# Shaping a nanobody against a Bacillus AMP-binding enzyme

The target is an AMP-binding enzyme from Bacillus, possibly a single domain of it: QIKIRGYRVELGEVSNQLLEHKNVQQAVVIDQVDSNGKKFLCAYIVVDDEKVMGSIREYLAQKLPEYMIPQYFVKLEKLPLTPNGKIDRKVLPEPKLIEDDKSLN

The starting nanobody, numbered sequentially along its chain: QVQLQESGGGLVEAGGSLRLSCLGSGLSSDFNETGWFRQAPGKEREFVASISSSGSSTNYADSVKGRFTISRDNAKNTVYLQMSSLKPEDTAVYYCAGLRYDNTIVWGQGTQVTVSS

Every structure and outcome below is computed by a structural model, so the effects are plausible but have not been measured.

## The flank of CDR2 and the CDR3 loop

Round 1. What happens when N59S shortens a polar side chain in the binder's CDR2?

Prediction: The swap is harmless, leaving expected binding about the same. Binder N59 rests against target I98, whereas serine makes no lasting contact with the target. That touch therefore seems to contribute little. The starting design remains the parent, meaning the best design so far, on which each new swap is made.

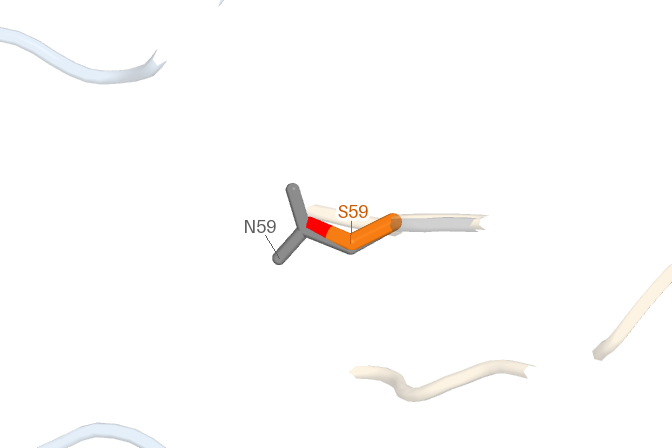
N59S is shown with the old side chain in gray and the new one in orange; target residues, blue in the close-ups, are too distant to appear here. In every panel, a dashed line is a polar contact in that particular model; a bond that most other predictions lack is treated as absent in the text.

Round 2. What does Y101F do by removing a hydroxyl group from the binder's CDR3?

Prediction: Modelled binding is essentially unchanged. Either ring lies against target M53 and F73, and either residue forms a backbone-to-backbone hydrogen bond with target K75. The hydroxyl appears dispensable, as one might expect where the side-chain partners are nonpolar and the hydrogen bond belongs to the main chain. The parent keeps Y101.

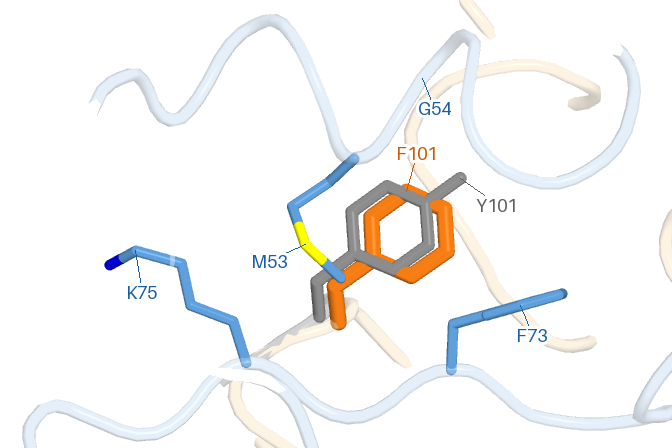
Y101F is shown with target M53, G54, F73 and K75.

Round 3. How does the binder respond to A97M, at the base of CDR3?

Prediction: It is expected to be a far weaker binder. Binder A97 only grazes target L97, and with methionine there, the model cannot place the nanobody reliably. A likely explanation is that the long side chain has no room, and either crowds target L97 or disturbs the base of the loop. Alanine stays.

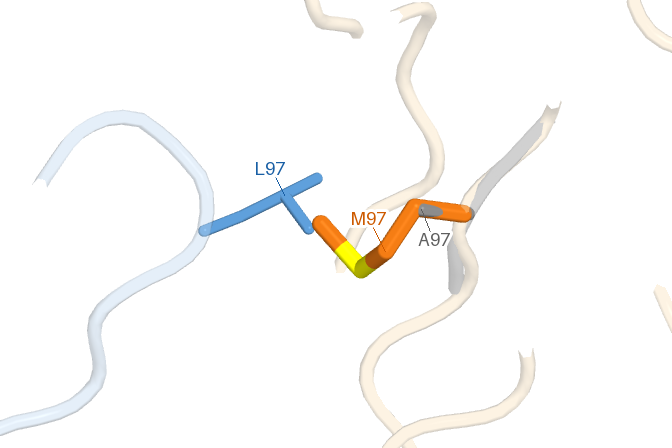
A97M is shown beside target L97.

Round 4. Further along CDR3, what follows from D102Y, which trades an acid for an aromatic ring?

Prediction: This swap is predicted to be very harmful. Binder D102 makes only glancing contact with target K75, yet the tyrosine variant has no dependable bound arrangement. Opposite charges attract without close packing, so the aspartate may do more than its contacts suggest. The ring's bulk could also be responsible. The swap is dropped.

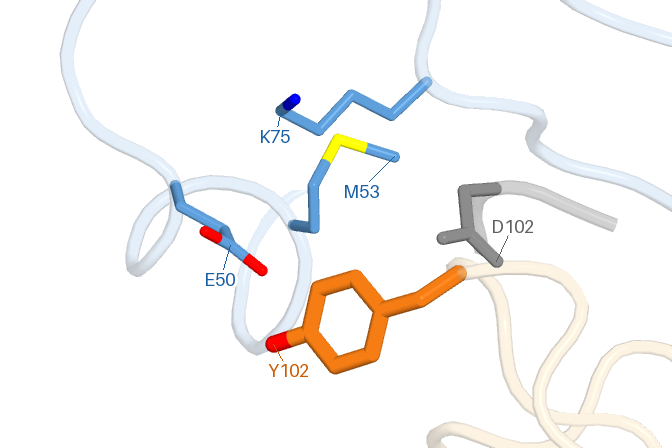
D102Y is shown with target E50, M53 and K75.

## Around target Y72, L97 and I98

Round 5. What if T34G removes a side chain from CDR1 altogether?

Prediction: Computed binding stays about level. Threonine and glycine both just brush target L97, but contacts shift around them. Binder F37 picks up target I98 and binder R45 picks up target L104, while binder F47 leaves target I98 and binder N32 stops packing against target F73. These gains and losses may roughly cancel. The parent retains T34.

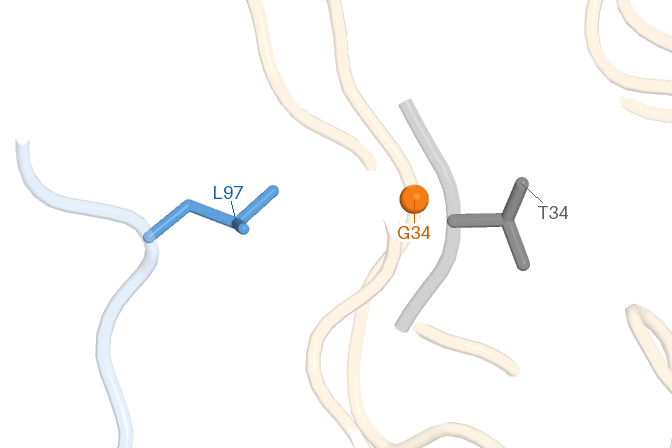
T34G is shown next to target L97.

Round 6. How do E33L and T34L in CDR1 fare together with S50Y in CDR2?

Prediction: Expected binding is much weaker, and no convincing complex emerges. In the parent, binder E33 hydrogen-bonds to target Y72 and lies against Y72 and L97. Binder T34 and S50 skim target L97, with S50 also near I98. Leucine cannot supply that hydrogen bond, and the other swaps add bulk, but this round cannot divide the blame. None is kept.

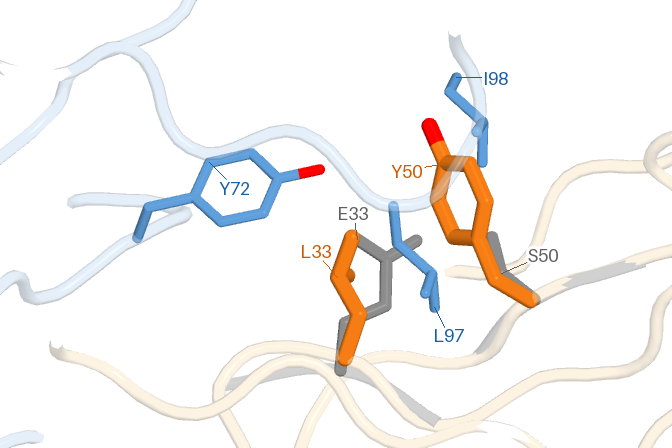
E33L and S50Y are shown with target Y72, L97 and I98.

Round 7. What does a single swap in CDR1, E33Y, do?

Prediction: The variant is expected to bind far more weakly. Glutamate offers a hydrogen bond to target Y72 and packing against Y72 and L97, while tyrosine leaves the model unsure where the binder sits. Tyrosine can form hydrogen bonds too, so that ability is evidently not enough. The position probably needs a smaller side chain, a carboxylate, or both. E33 stays in the parent.

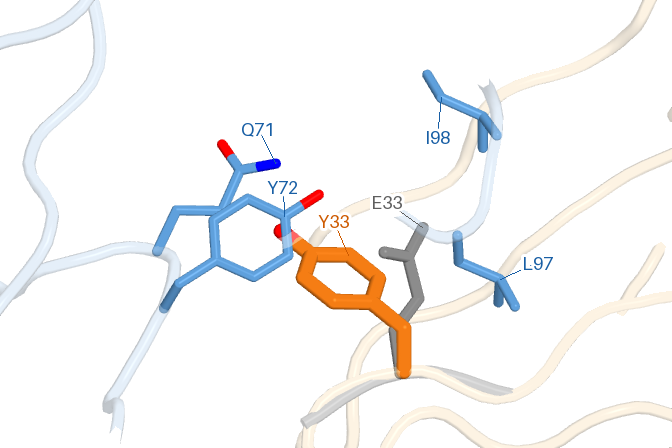
E33Y is shown among target Q71, Y72, L97 and I98.

Round 8. Back in CDR2, does it matter if N59Q lengthens the amide side chain by one carbon?

Prediction: The swap is predicted to be harmless, with no real gain either. Like serine before it, glutamine gives up the asparagine's contact with target I98 and finds no stable replacement. A shorter and a longer residue now give the same result, suggesting that binder position 59 carries little of the interface. The parent is unchanged.

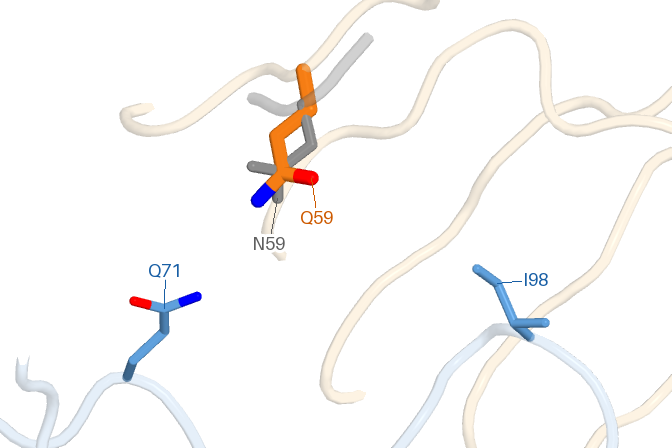
N59Q is shown with target Q71 and I98.

Round 9. How does the CDR2 swap S50Y behave on its own?

Prediction: Modelled binding is weaker. The serine scarcely reaches target L97 and I98, whereas tyrosine packs against I98. A new contact can thus accompany a poorer design, perhaps because the larger residue hinders how its neighbors settle. The loss is smaller than in round 6, which suggests that one or both leucines added harm there. Serine is retained.

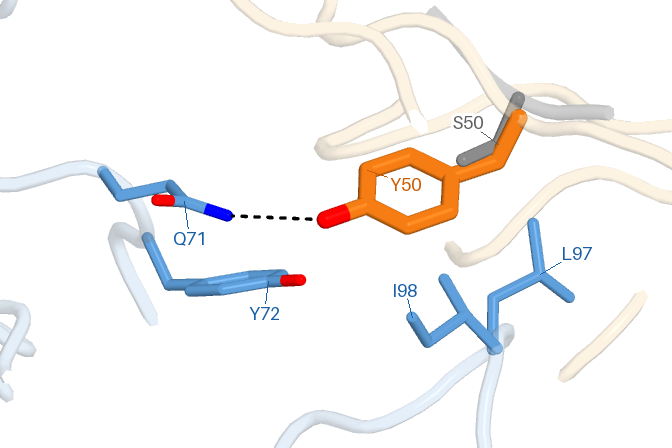
S50Y is shown with target Q71, Y72, L97 and I98.

Round 10. What comes of combining N32T in CDR1 with Y101D and I105F in CDR3?

Prediction: The combination is predicted to be severely harmful, with no trustworthy placement on the target. In the parent, binder N32 lies against target Y72 and F73 and hydrogen-bonds to the F73 backbone. Binder Y101 covers target M53 and F73, and binder I105 meets target L97. A charge on a nonpolar patch, a lost hydrogen bond or crowding could each explain the result. All three swaps are discarded.

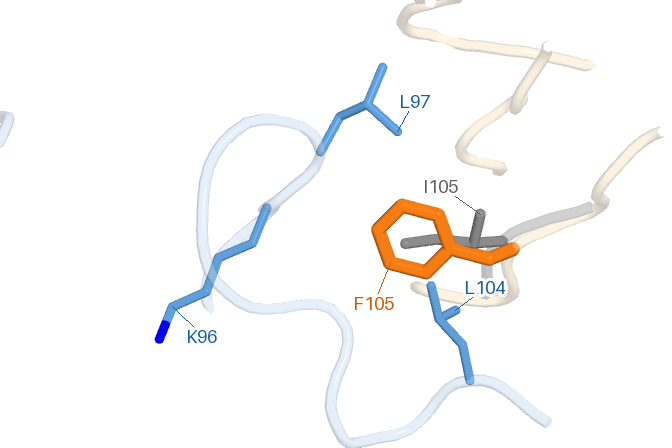
I105F is shown with target K96, L97 and L104.

## The target helix around R57 and the nearby strand

Round 11. What is the effect of S53Q, which puts a longer polar side chain in CDR2?

Prediction: This variant is expected to be a stronger binder. Serine hardly reaches target R57, but glutamine both lies along it and hydrogen-bonds to it. The added length plausibly brings the amide oxygen within range of the arginine's hydrogen-bond donors. Elsewhere, binder F37 gains packing against target I98. The S53Q design becomes the parent.

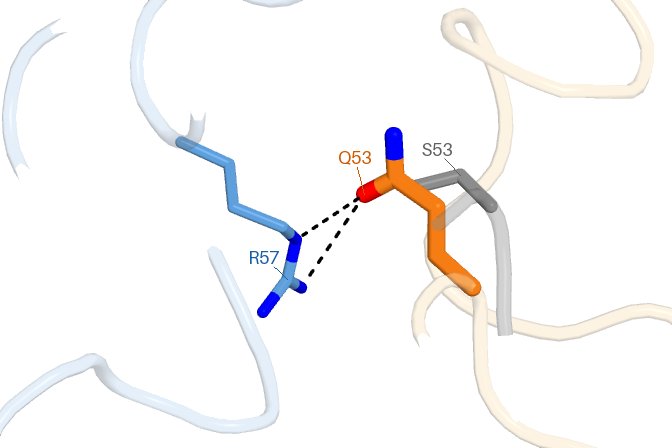
S53Q is shown beside target R57.

Round 12. In CDR1, what happens when E33D keeps the charge but removes one carbon?

Prediction: The swap is predicted to be helpful. Aspartate makes the same hydrogen bond to target Y72 and the same packing against Y72 and L97, so the contacts alone do not explain the gain. One possibility is that a shorter acid fits more easily and gives up less freedom on binding. E33D is carried forward alongside S53Q.

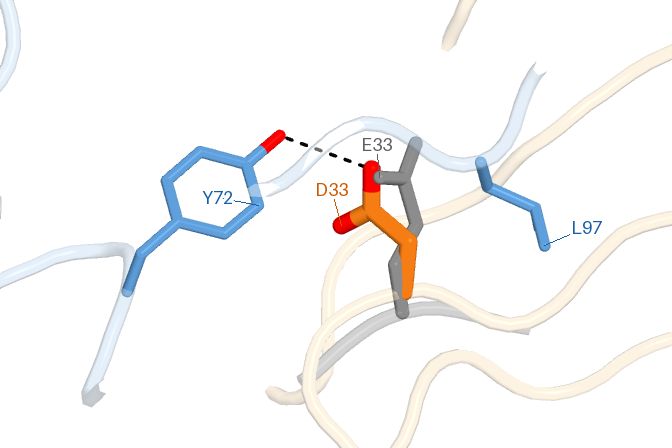
E33D is shown with target Y72 and L97.

Round 13. How does D102Q, from an acid to a neutral amide in CDR3, compare with this parent?

Prediction: Computed binding is weaker. Aspartate lightly touches target K75, and glutamine is just as loosely associated with E50, M53 and K75. The parent's salt bridge from binder R45 to target E99 disappears, as does the hydrogen bond from binder N103 to the target E94 backbone. Both replacements at position 102 add size and remove negative charge, so either property may matter. D102 stays.

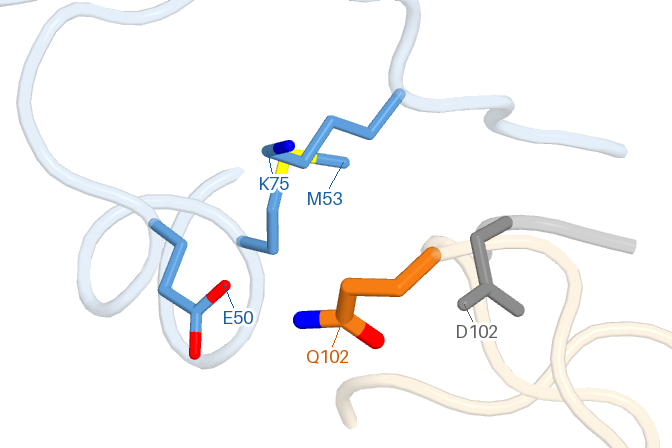
D102Q is shown with target E50, M53 and K75.

Round 14. What do the aromatic swaps D30F and N32F in CDR1 and S50Y in CDR2 do together?

Prediction: Expected binding falls sharply, and the model settles on no clear complex. In the parent, binder D30 grazes target G54 and binder S50 grazes target L97. Binder N32 packs against target Y72 and hydrogen-bonds to the F73 backbone, a bond that a phenylalanine side chain cannot make. S50Y is already unfavorable alone on an earlier parent, but neither phenylalanine is tested separately. The parent stands.

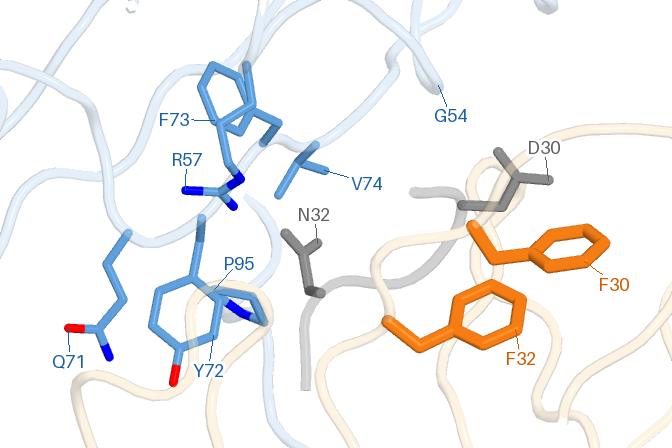
N32F and D30F are shown with target residues including G54, R57, Y72 and F73.

## CDR2 and its neighboring loops

Round 15. What results from S56Y and S57R in CDR2, together with Y101M in CDR3?

Prediction: Modelled binding is stronger. Binder S56 has no lasting partner, whereas Y56 lies against target R5, K38 and Q71. It also hydrogen-bonds to the target K39 backbone, while its own backbone bonds to K38. Binder S57 only skims target Q71, but the new arginine packs against target D34 and F40, forms a salt bridge with D34 and hydrogen-bonds to Y72. Binder M101 preserves the packing against target M53 and F73 and the backbone bond to K75.

Nearby, binder N32 and the backbone of binder F31 gain hydrogen bonds to target R57, while binder Q53 loses its own. Binder S52 gains one to target Q71. The wider reach of CDR2 is a tempting explanation, although no swap is isolated here. All three enter the parent.

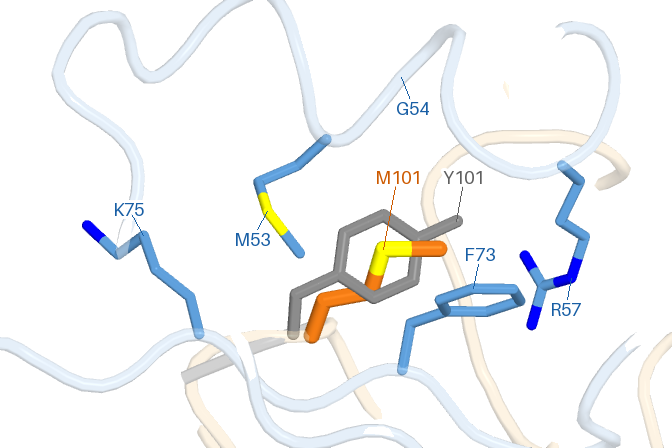
Y101M is shown with target M53, G54, R57, F73 and K75.

Round 16. How does S50V, a small nonpolar replacement in CDR2, fare?

Prediction: The swap is predicted to be harmful. Valine packs against target L97 and I98, where serine only brushes L97. However, target E99 loses both its salt bridge with binder R45 and its packing with binder W107. As with tyrosine, extra bulk at position 50 may shift this stretch of the target at a cost greater than the local gain. Serine is kept.

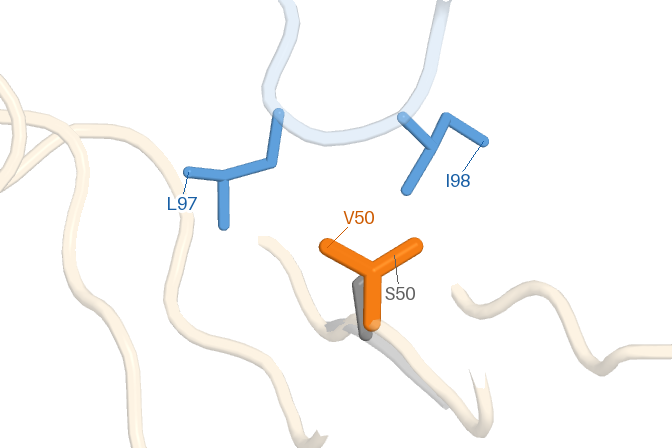
S50V is shown with target L97 and I98.

Round 17. What changes when F31E replaces a CDR1 ring with an acid?

Prediction: Expected binding is about the same. Both residues hydrogen-bond to target R57 through their backbone, which probably explains why such different side chains are tolerated. Binder M101 gains contact with target I56, while binder N32 loses its hydrogen bond to target R57. The parent keeps F31.

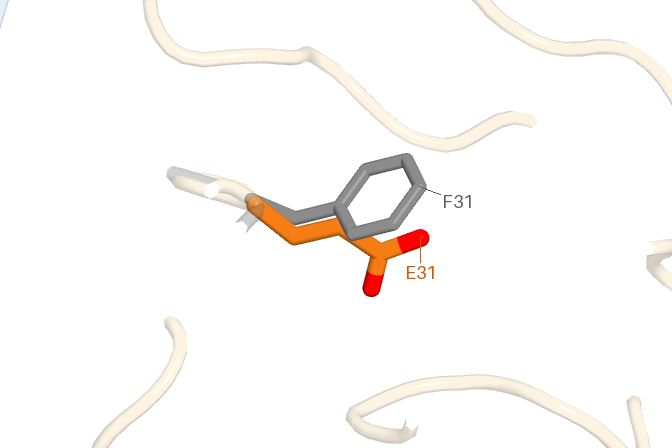
F31E is shown with no target residue near enough to be drawn.

## The whole interface

The best design is the one from round 15. It carries E33D, S53Q, S56Y, S57R and Y101M, and is predicted to bind far more strongly than the starting nanobody, through an interface that the model places with confidence.

Its sequence is: QVQLQESGGGLVEAGGSLRLSCLGSGLSSDFNDTGWFRQAPGKEREFVASISQSGYRTNYADSVKGRFTISRDNAKNTVYLQMSSLKPEDTAVYYCAGLRMDNTIVWGQGTQVTVSS

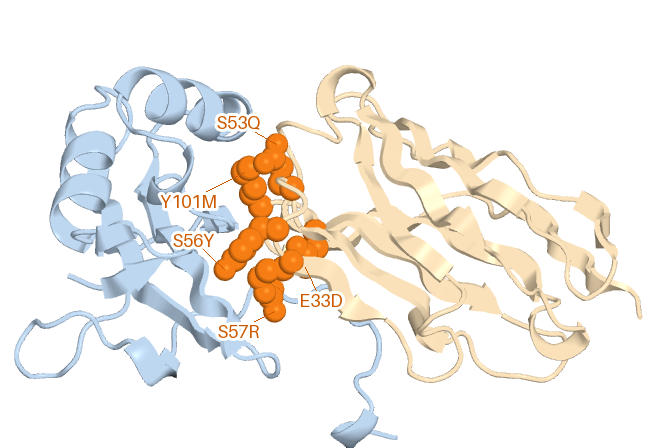
The final complex is shown with the target in pale blue, the binder in pale orange and the side chains changed from the start as orange spheres.

What, then, does this target want from a binder? Around target Y72 and F73, the predictions favor compact polar residues: aspartate at binder position 33, with N32 bonding to the target backbone. They favor nonpolar cover for target L97, supplied by binder F37, L99 and I105. Against target M53 and F73, binder position 101 accepts tyrosine, phenylalanine or, alongside other swaps, methionine.

In CDR2, the predictions favor longer side chains that can both pack and hydrogen-bond: glutamine at 53 toward target R57 and, as part of a combined change, tyrosine at 56 toward target K38 and arginine at 57 toward target D34. They also favor keeping binder D102 near target K75 and preserving the salt bridge from binder R45 to target E99.

Binder positions 31 and 59 look tolerant of the swaps tried, and position 34 accepts glycine. The predictions argue against enlarging binder S50 or A97, placing a ring at position 33, or replacing D102 with a larger neutral residue. Added packing is favored only where the surrounding interface can accommodate it.